Researcher: The target is a plasmid stabilization protein from Geobacteraceae: MNIRFLEPAQNELDDAFDWYEMEQSGLGHRFLAEIQSALKRITVFPDSCSVIAPGLRRCMTRKFPYILVYGVERDTVIVVAVAHMHRRPRYWQGR

The starting nanobody, numbered sequentially along its chain, is: QVQLVESGGGSVQAGGSLRLSCAASGSTISDNVMAWFRQAPGKGREGVAVIRDDTYYADAVKGRFTISQDNAKNTLYLQMNSLKPEDTAMYYCAADSIILSPRYPFFSELYEYWGQGTQVTVSS

Backbone model:
């Protein structure tokens, strides 16, 4: 399966990386590795994460307080949001 | 399981050339992000070149090194020209199935599979 980020989700990934690197050198690299690990699990088991709306699912990262919100179109995982757990619920609606 | 075996390392005088090879098994290299990393004594592991659809080079090697692959032989190559003493390092082949964006191709933490490395030594 292919992976594509919506532009707001890509910006969220990049912003989180920058924030973690400012907190501690190397922490952003570990965050990216965790996101990548979660995406690999999604591409193997796209139906394993919780449904949160029609055509949208939520996957929790294991080591960071982040959620991947995604949908599946044909052979592509579309990442809608890379959301900190403490963000306002469903702030990504309308994307 | 993906297995990676590097070869082609050795000693060469500054200005010389070497070609490194990485033979892959257990997966097709065209289905992966393939990369060369290097590690000099006392330093961290750093990215050198990455290939999947496009090629990416570290600034220090741009114009001197060329990454390529032979899909029929399932082999990744690194052609290293105009070698300098600062190129002295253990060179590693690495592979992964995903690249998150062009911004992050050189982060070693993002590569799941690694070879054992081949030593390149460049003398003055």
């Amino acid at each position: 399966m292919n992976i594509r980020f919506l532009e707001p989700a890509q910006n969220e990934l990049d912003d989180a990386f920058d924030w973690y690197e400012m907190e501690q050198s190397g922490l952003g690299h570990r965050f990216l590795a965790e996101i990548q690990s979660a995406l690999k699990r999604i591409t193997v088991f796209p139906d394993s994460c919780s449904v949160i709306a029609p055509g949208l699912r939520r996957c929790m990262t294991r080591k960071f307080p982040y959620i991947l919100v995604y949908g599946v179109e044909r052979d592509t995982v579309i990442v809608v949001a890379v959301a900190h757990m403490h963000r306002r619920p469903r702030y990504w609606q309308g994307r | 399981q993906v297995q990676l075996v590097e070869s082609g390392g050795g000693s060469v005088q500054a200005g010389g050339s070497l070609r490194l090879s990485c033979a892959a098994s257990g997966s097709t290299i065209s289905d992966n992000v393939m990369a060369w990393f290097r590690q000099a004594p006392g330093k961290g592991r750093e990215g050198v070149a990455v290939i999947r659809d496009d090629t990416y080079y570290a600034d220090a090697v741009k114009g001197r090194f060329t990454i390529s692959q032979d899909n029929a032989k399932n082999t990744l190559y690194l052609q290293m020209n105009s070698l300098k003493p600062e190129d002295t390092a253990m060179y590693y082949c690495a592979a992964d199935s995903i690249i998150l964006s062009p911004r992050y191709p050189f982060f070693s933490e993002l590569y799941e599979y690694w070879g054992q490395g081949t030593q390149v030594t460049v003398s003055s």

Modeller: All structures and changes in binding here are predictions, not measurements.

Researcher: What does p.Asn32Tyr do in the nanobody's CDR1?

Modeller: It is predicted to be neutral. Neither asparagine nor tyrosine makes a lasting contact with the target, so the parent sequence stays.

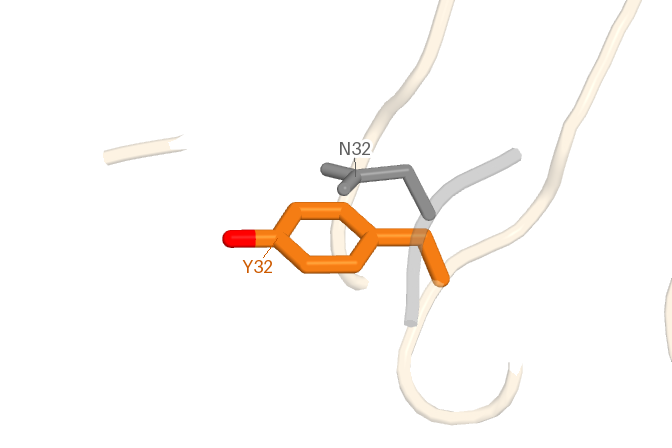
The p.Asn32Tyr site, with the old side chain gray and the new one orange; target residues, blue in close-ups, are too distant to appear. Dashes in these pictures mark polar contacts in a single prediction; the text counts only contacts that most of the models share.

Researcher: And p.Leu110Gln, in CDR3?

Modeller: That mutant scores far below the parent sequence. Leu110 rests against the target's helical Leu32, Ala33 and Gln36, with a backbone hydrogen bond to Gln36. Glutamine yields no reliable pose, though a polar amide plausibly suits this largely nonpolar patch poorly.

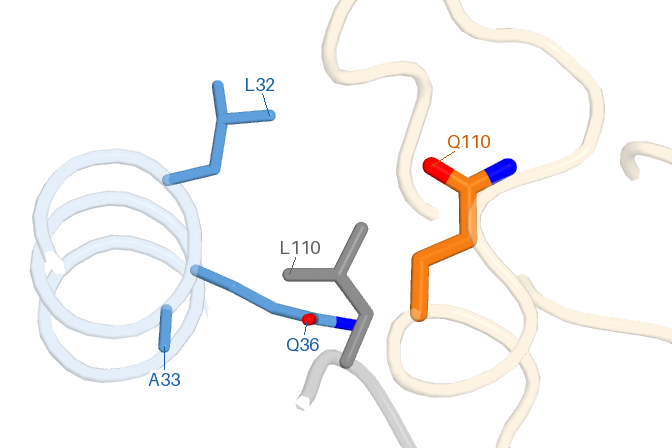
The p.Leu110Gln site with target Leu32, Ala33 and Gln36.

Researcher: What about its neighbour, with p.Glu109Gly?

Modeller: It is predicted to be deleterious. Glu109 lies against the target's His29 and hydrogen-bonds to it. Glycine has no side chain to do either and may loosen the loop, but the mutant's placement is too uncertain to say.

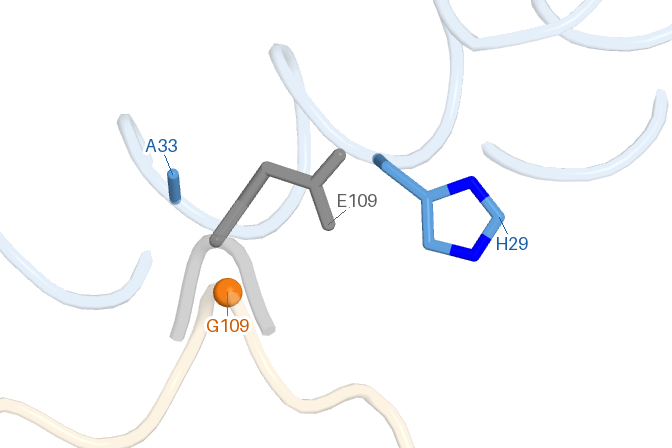
The p.Glu109Gly site with target His29 and Ala33.

Researcher: How does p.Ile98Ala fare in the same loop?

Modeller: It scores about level with the parent sequence and is not kept. Ile98 touches the target's Ile3, Gln36, Leu39 and Lys40, while alanine holds none of them. The nanobody's Ile99 takes over at Gln36, Leu39 and Lys40, which may compensate, although some contacts elsewhere in CDR3 lapse.

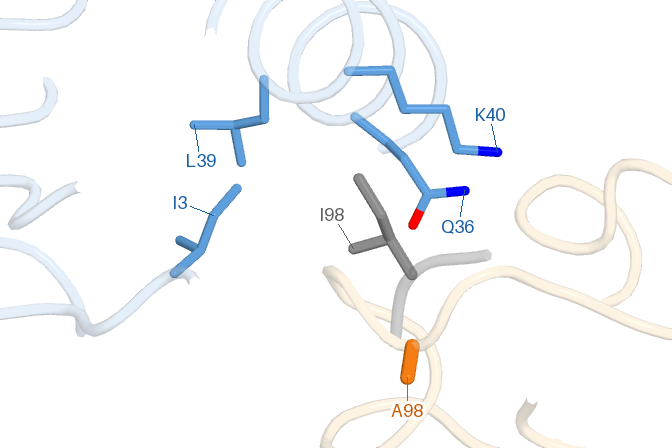
The p.Ile98Ala site with target Ile3, Gln36, Leu39 and Lys40.

Researcher: And p.Asp96Trp, near the start of CDR3?

Modeller: The prediction is deleterious. Asp96 forms a hydrogen bond with the target's Gln36 and a salt bridge with its Lys40. Tryptophan has no dependable pose, but losing the negative charge is a likely cost.

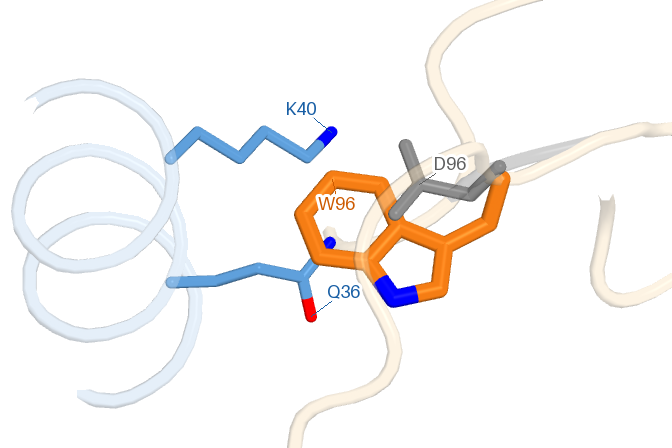
The p.Asp96Trp mutant laid onto the parent sequence's pose, with target Gln36 and Lys40.

Researcher: What happens with p.Ile99Phe, also in CDR3?

Modeller: This mutant scores far above the parent sequence and replaces it. Neither side chain steadily touches the target. The nanobody's Ile98 gains a backbone hydrogen bond to target Gln36 but leaves Leu39, and its Leu100 leaves Gln36. The ring may reshape the loop, but these contacts do not explain so large a gain.

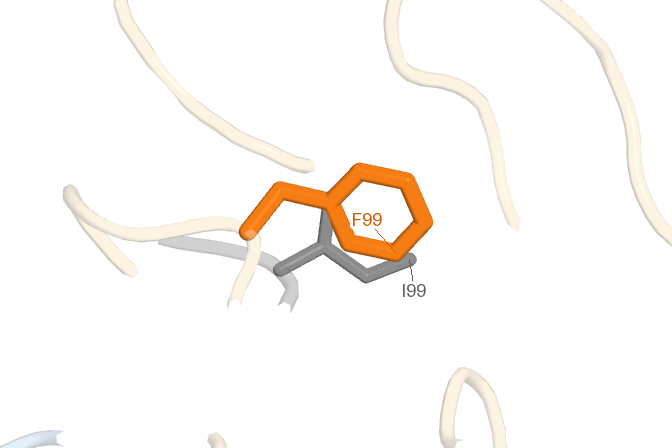
The p.Ile99Phe site, with no target residue near enough to draw.

Researcher: On that background, what does p.Leu110Met do?

Modeller: It is predicted to be strongly deleterious. Methionine keeps leucine's contacts with target Leu32, Ala33 and Gln36. However, the nanobody's Glu109 loses target His29, and its Ile98 trades the backbone bond to Gln36 for contact with Leu39. Hydrophobicity alone seems insufficient, and leucine's branched shape may help seat the loop.

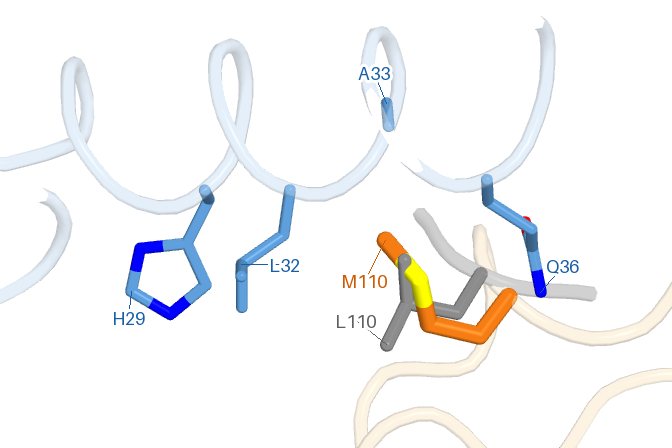
The p.Leu110Met site with target His29, Leu32, Ala33 and Gln36.

Researcher: How about p.Phe107Thr in CDR3?

Modeller: It is predicted to be beneficial and joins the parent sequence. Phenylalanine touches the target's Phe17, His29 and Leu32, and threonine only His29. The nanobody's Leu100 regains target Gln36, while Glu109 loses its hydrogen bond to His29. The ring is evidently dispensable, though the contacts leave the gain unexplained.

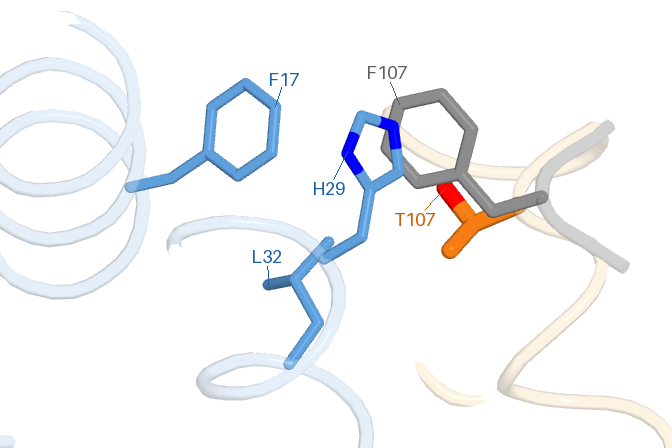
The p.Phe107Thr site with target Phe17, His29 and Leu32.

Researcher: And p.Asp96Ser?

Modeller: The mutant scores below the parent sequence. Serine preserves the hydrogen bond to target Gln36 but cannot form the salt bridge with Lys40, even though the nanobody's Glu112 now leans on that lysine. Together with the tryptophan result, this suggests the charge matters.

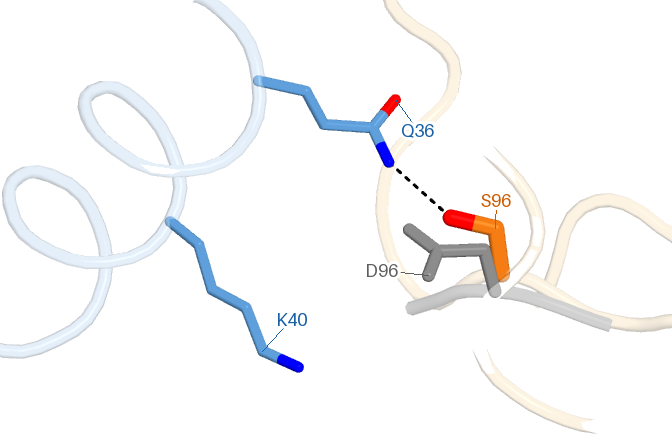
The p.Asp96Ser site with target Gln36 and Lys40.

Researcher: What does p.Leu100Phe do in the middle of CDR3?

Modeller: It scores far below the parent sequence. Leu100 nestles among the target's strand residue Phe5 and helical Leu32 and Gln36, whereas phenylalanine only grazes Gln10. The nanobody's Arg52 and Ser101 lose hydrogen bonds to target Asn2 and Gln10, and its Arg103 and Tyr104 form new bonds to Asp18, with Tyr104 giving up its bond to Asp14. The rigid ring probably does not fit the pocket.

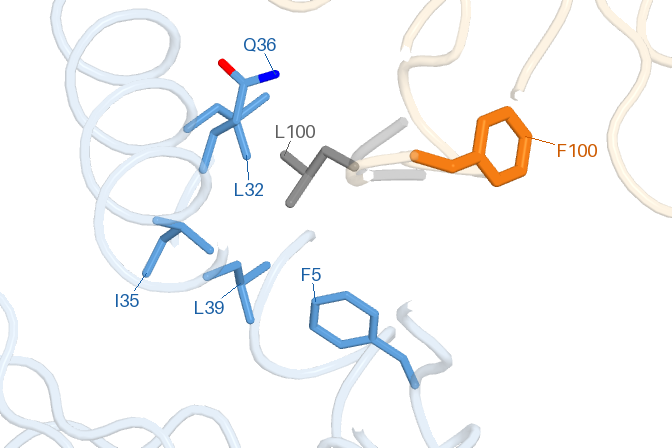
The p.Leu100Phe site with target Phe5, Leu32, Ile35, Gln36 and Leu39.

Researcher: And next door, p.Ser101Gly?

Modeller: The prediction is beneficial, so it is carried forward. Serine's hydrogen bond to target Gln10 goes, but the nanobody's Leu100 gains a backbone bond to that residue. Its Arg103 switches salt bridges from target Asp14 to Asp18, while Arg52 and Glu109 lose contact with target Asn2 and His29. Glycine may let the backbone settle more comfortably.

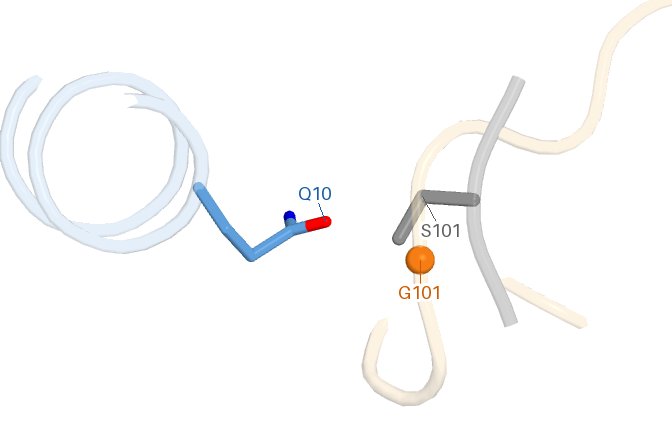
The p.Ser101Gly site with target Gln10.

Researcher: What about p.Thr55Lys in CDR2 together with p.Thr107Leu?

Modeller: The pair scores above the parent sequence, and both mutations are kept. Position 55 has no steady target contact before or after. Leu107 touches target His29 as threonine did, and the nanobody's Glu109 recovers its hydrogen bond to that histidine. Neither mutation appears alone, so the credit cannot be assigned.

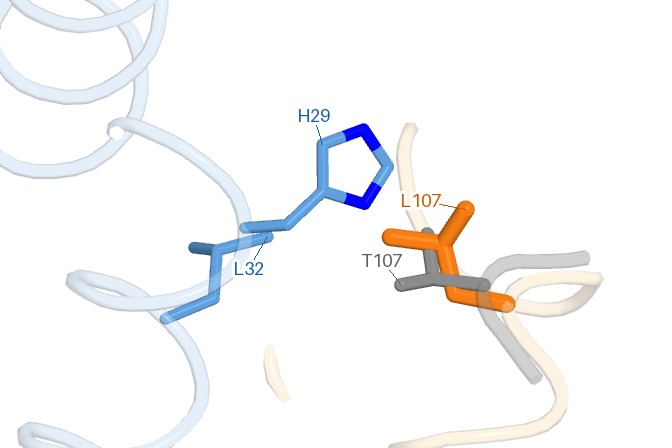
The p.Thr107Leu site with target His29 and Leu32.

Researcher: How does p.Leu110Val compare?

Modeller: It is predicted to be deleterious. Valine retains the backbone bond to target Gln36 but loses leucine's side-chain contacts with Leu32 and Gln36. The nanobody's Leu100 also slips from target Phe5 and Gln36. Valine is probably too short, again pointing to leucine's particular shape.

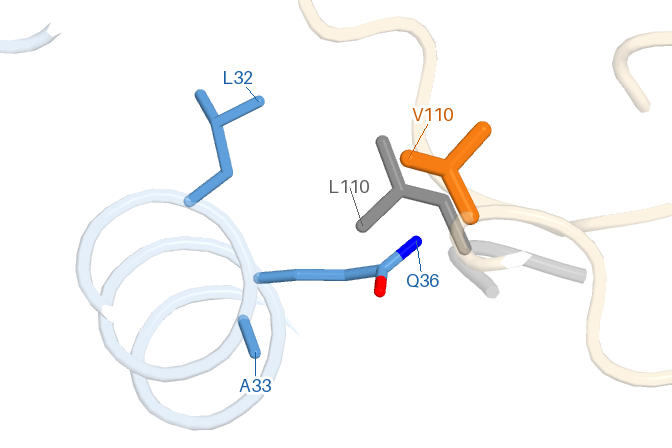
The p.Leu110Val site with target Leu32, Ala33 and Gln36.

Researcher: And p.Leu100Met?

Modeller: That mutation is predicted to be neutral, so leucine stays. Methionine keeps target Leu13, Leu32, Gln36 and the backbone bond to Gln10, and exchanges Phe5 for Ile35. A flexible aliphatic chain seems able to adapt where the aromatic ring cannot.

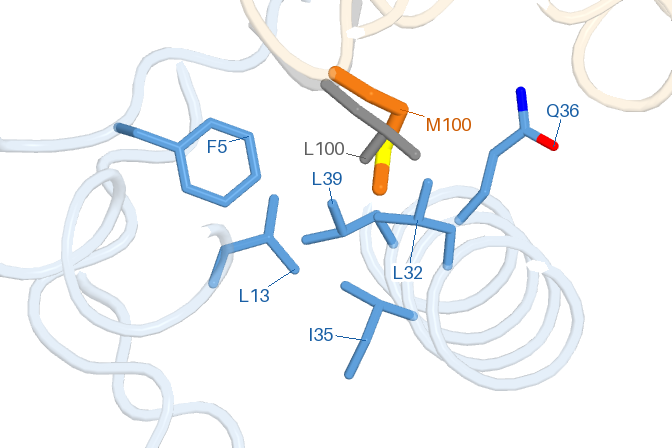
The p.Leu100Met site with target Phe5, Leu13, Leu32, Ile35, Gln36 and Leu39.

Researcher: What comes of p.Gly101Tyr?

Modeller: It scores far below the parent sequence. Glycine only brushes target Gln10, while tyrosine reaches Leu13 and Leu32 and hydrogen-bonds to the backbone of Leu32 and Gln36. Despite these and other new contacts, the nanobody's Leu100 loses target Leu32 and its bond to Gln10. Tyrosine appears to compete for the same pocket.

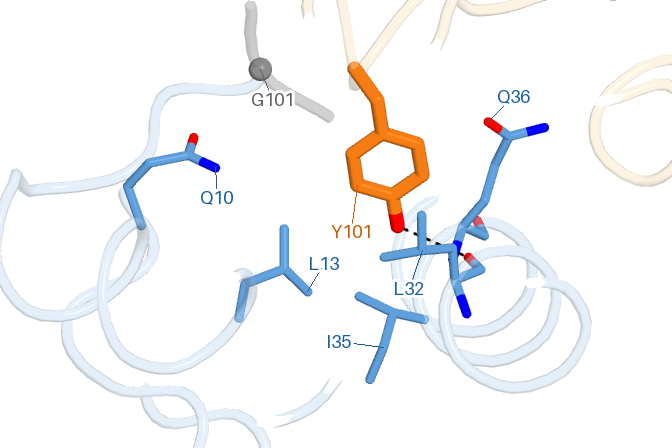
The p.Gly101Tyr site with target Gln10, Leu13, Leu32, Ile35 and Gln36.

Researcher: And p.Tyr104Arg in CDR3?

Modeller: The prediction is strongly deleterious. Tyr104 hydrogen-bonds to target Asp14 and lies against Asp14, Phe17 and Leu32. Arginine forms salt bridges with Asp14 and Asp18 and still touches Phe17, but loses Leu32, while the nanobody's Leu100 loses target Gln36. Charge pairing apparently cannot replace the ring's nonpolar coverage.

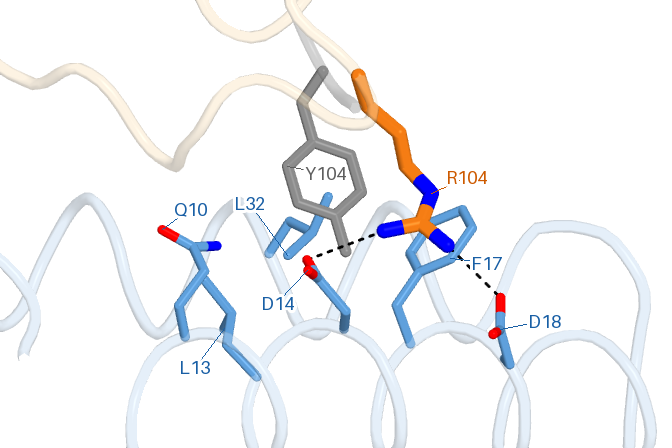
The p.Tyr104Arg site with target Gln10, Leu13, Asp14, Phe17, Asp18 and Leu32.

Researcher: Which design is best overall?

Modeller: The one carrying p.Thr55Lys, p.Ile99Phe, p.Ser101Gly and p.Phe107Leu scores far above the start, with a confidently predicted interface: QVQLVESGGGSVQAGGSLRLSCAASGSTISDNVMAWFRQAPGKGREGVAVIRDDKYYADAVKGRFTISQDNAKNTLYLQMNSLKPEDTAMYYCAADSIFLGPRYPFLSELYEYWGQGTQVTVSS

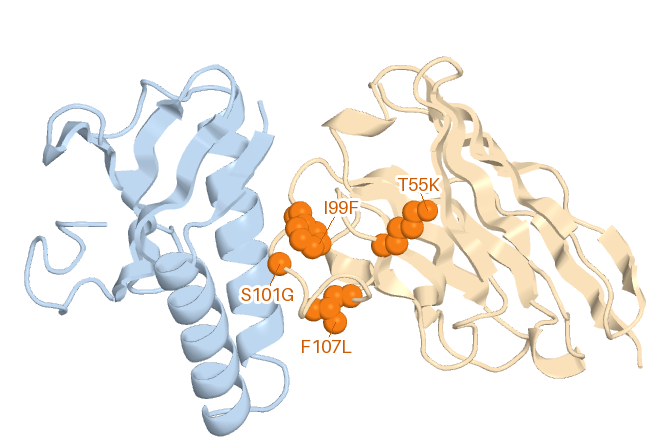
The final complex, with the target pale blue, the nanobody pale orange and side chains that differ from the start as orange spheres.

Researcher: What does this target want from a binder?

Modeller: The predictions favor a CDR3 that covers the nonpolar surface around target Leu32 and pairs with the polar residues at its edges. On the nanobody, that means leucine at 110, leucine or methionine at 100, and tyrosine at 104 to span target Asp14, Phe17 and Leu32. They favor aspartate at 96 facing target Gln36 and Lys40, and glutamate at 109 beside His29. Salt bridges from the nanobody's Arg103 and Glu112 to target Asp18 and Lys40 complete the rim, though neither position is varied.

Phenylalanine at 99 and glycine at 101 are favored, perhaps through loop shape, and position 107 needs no ring. The predictions argue against aromatic bulk at 100 or 101, losing the acids at 96 or 109, arginine at 104, and even conservative replacements of Leu110.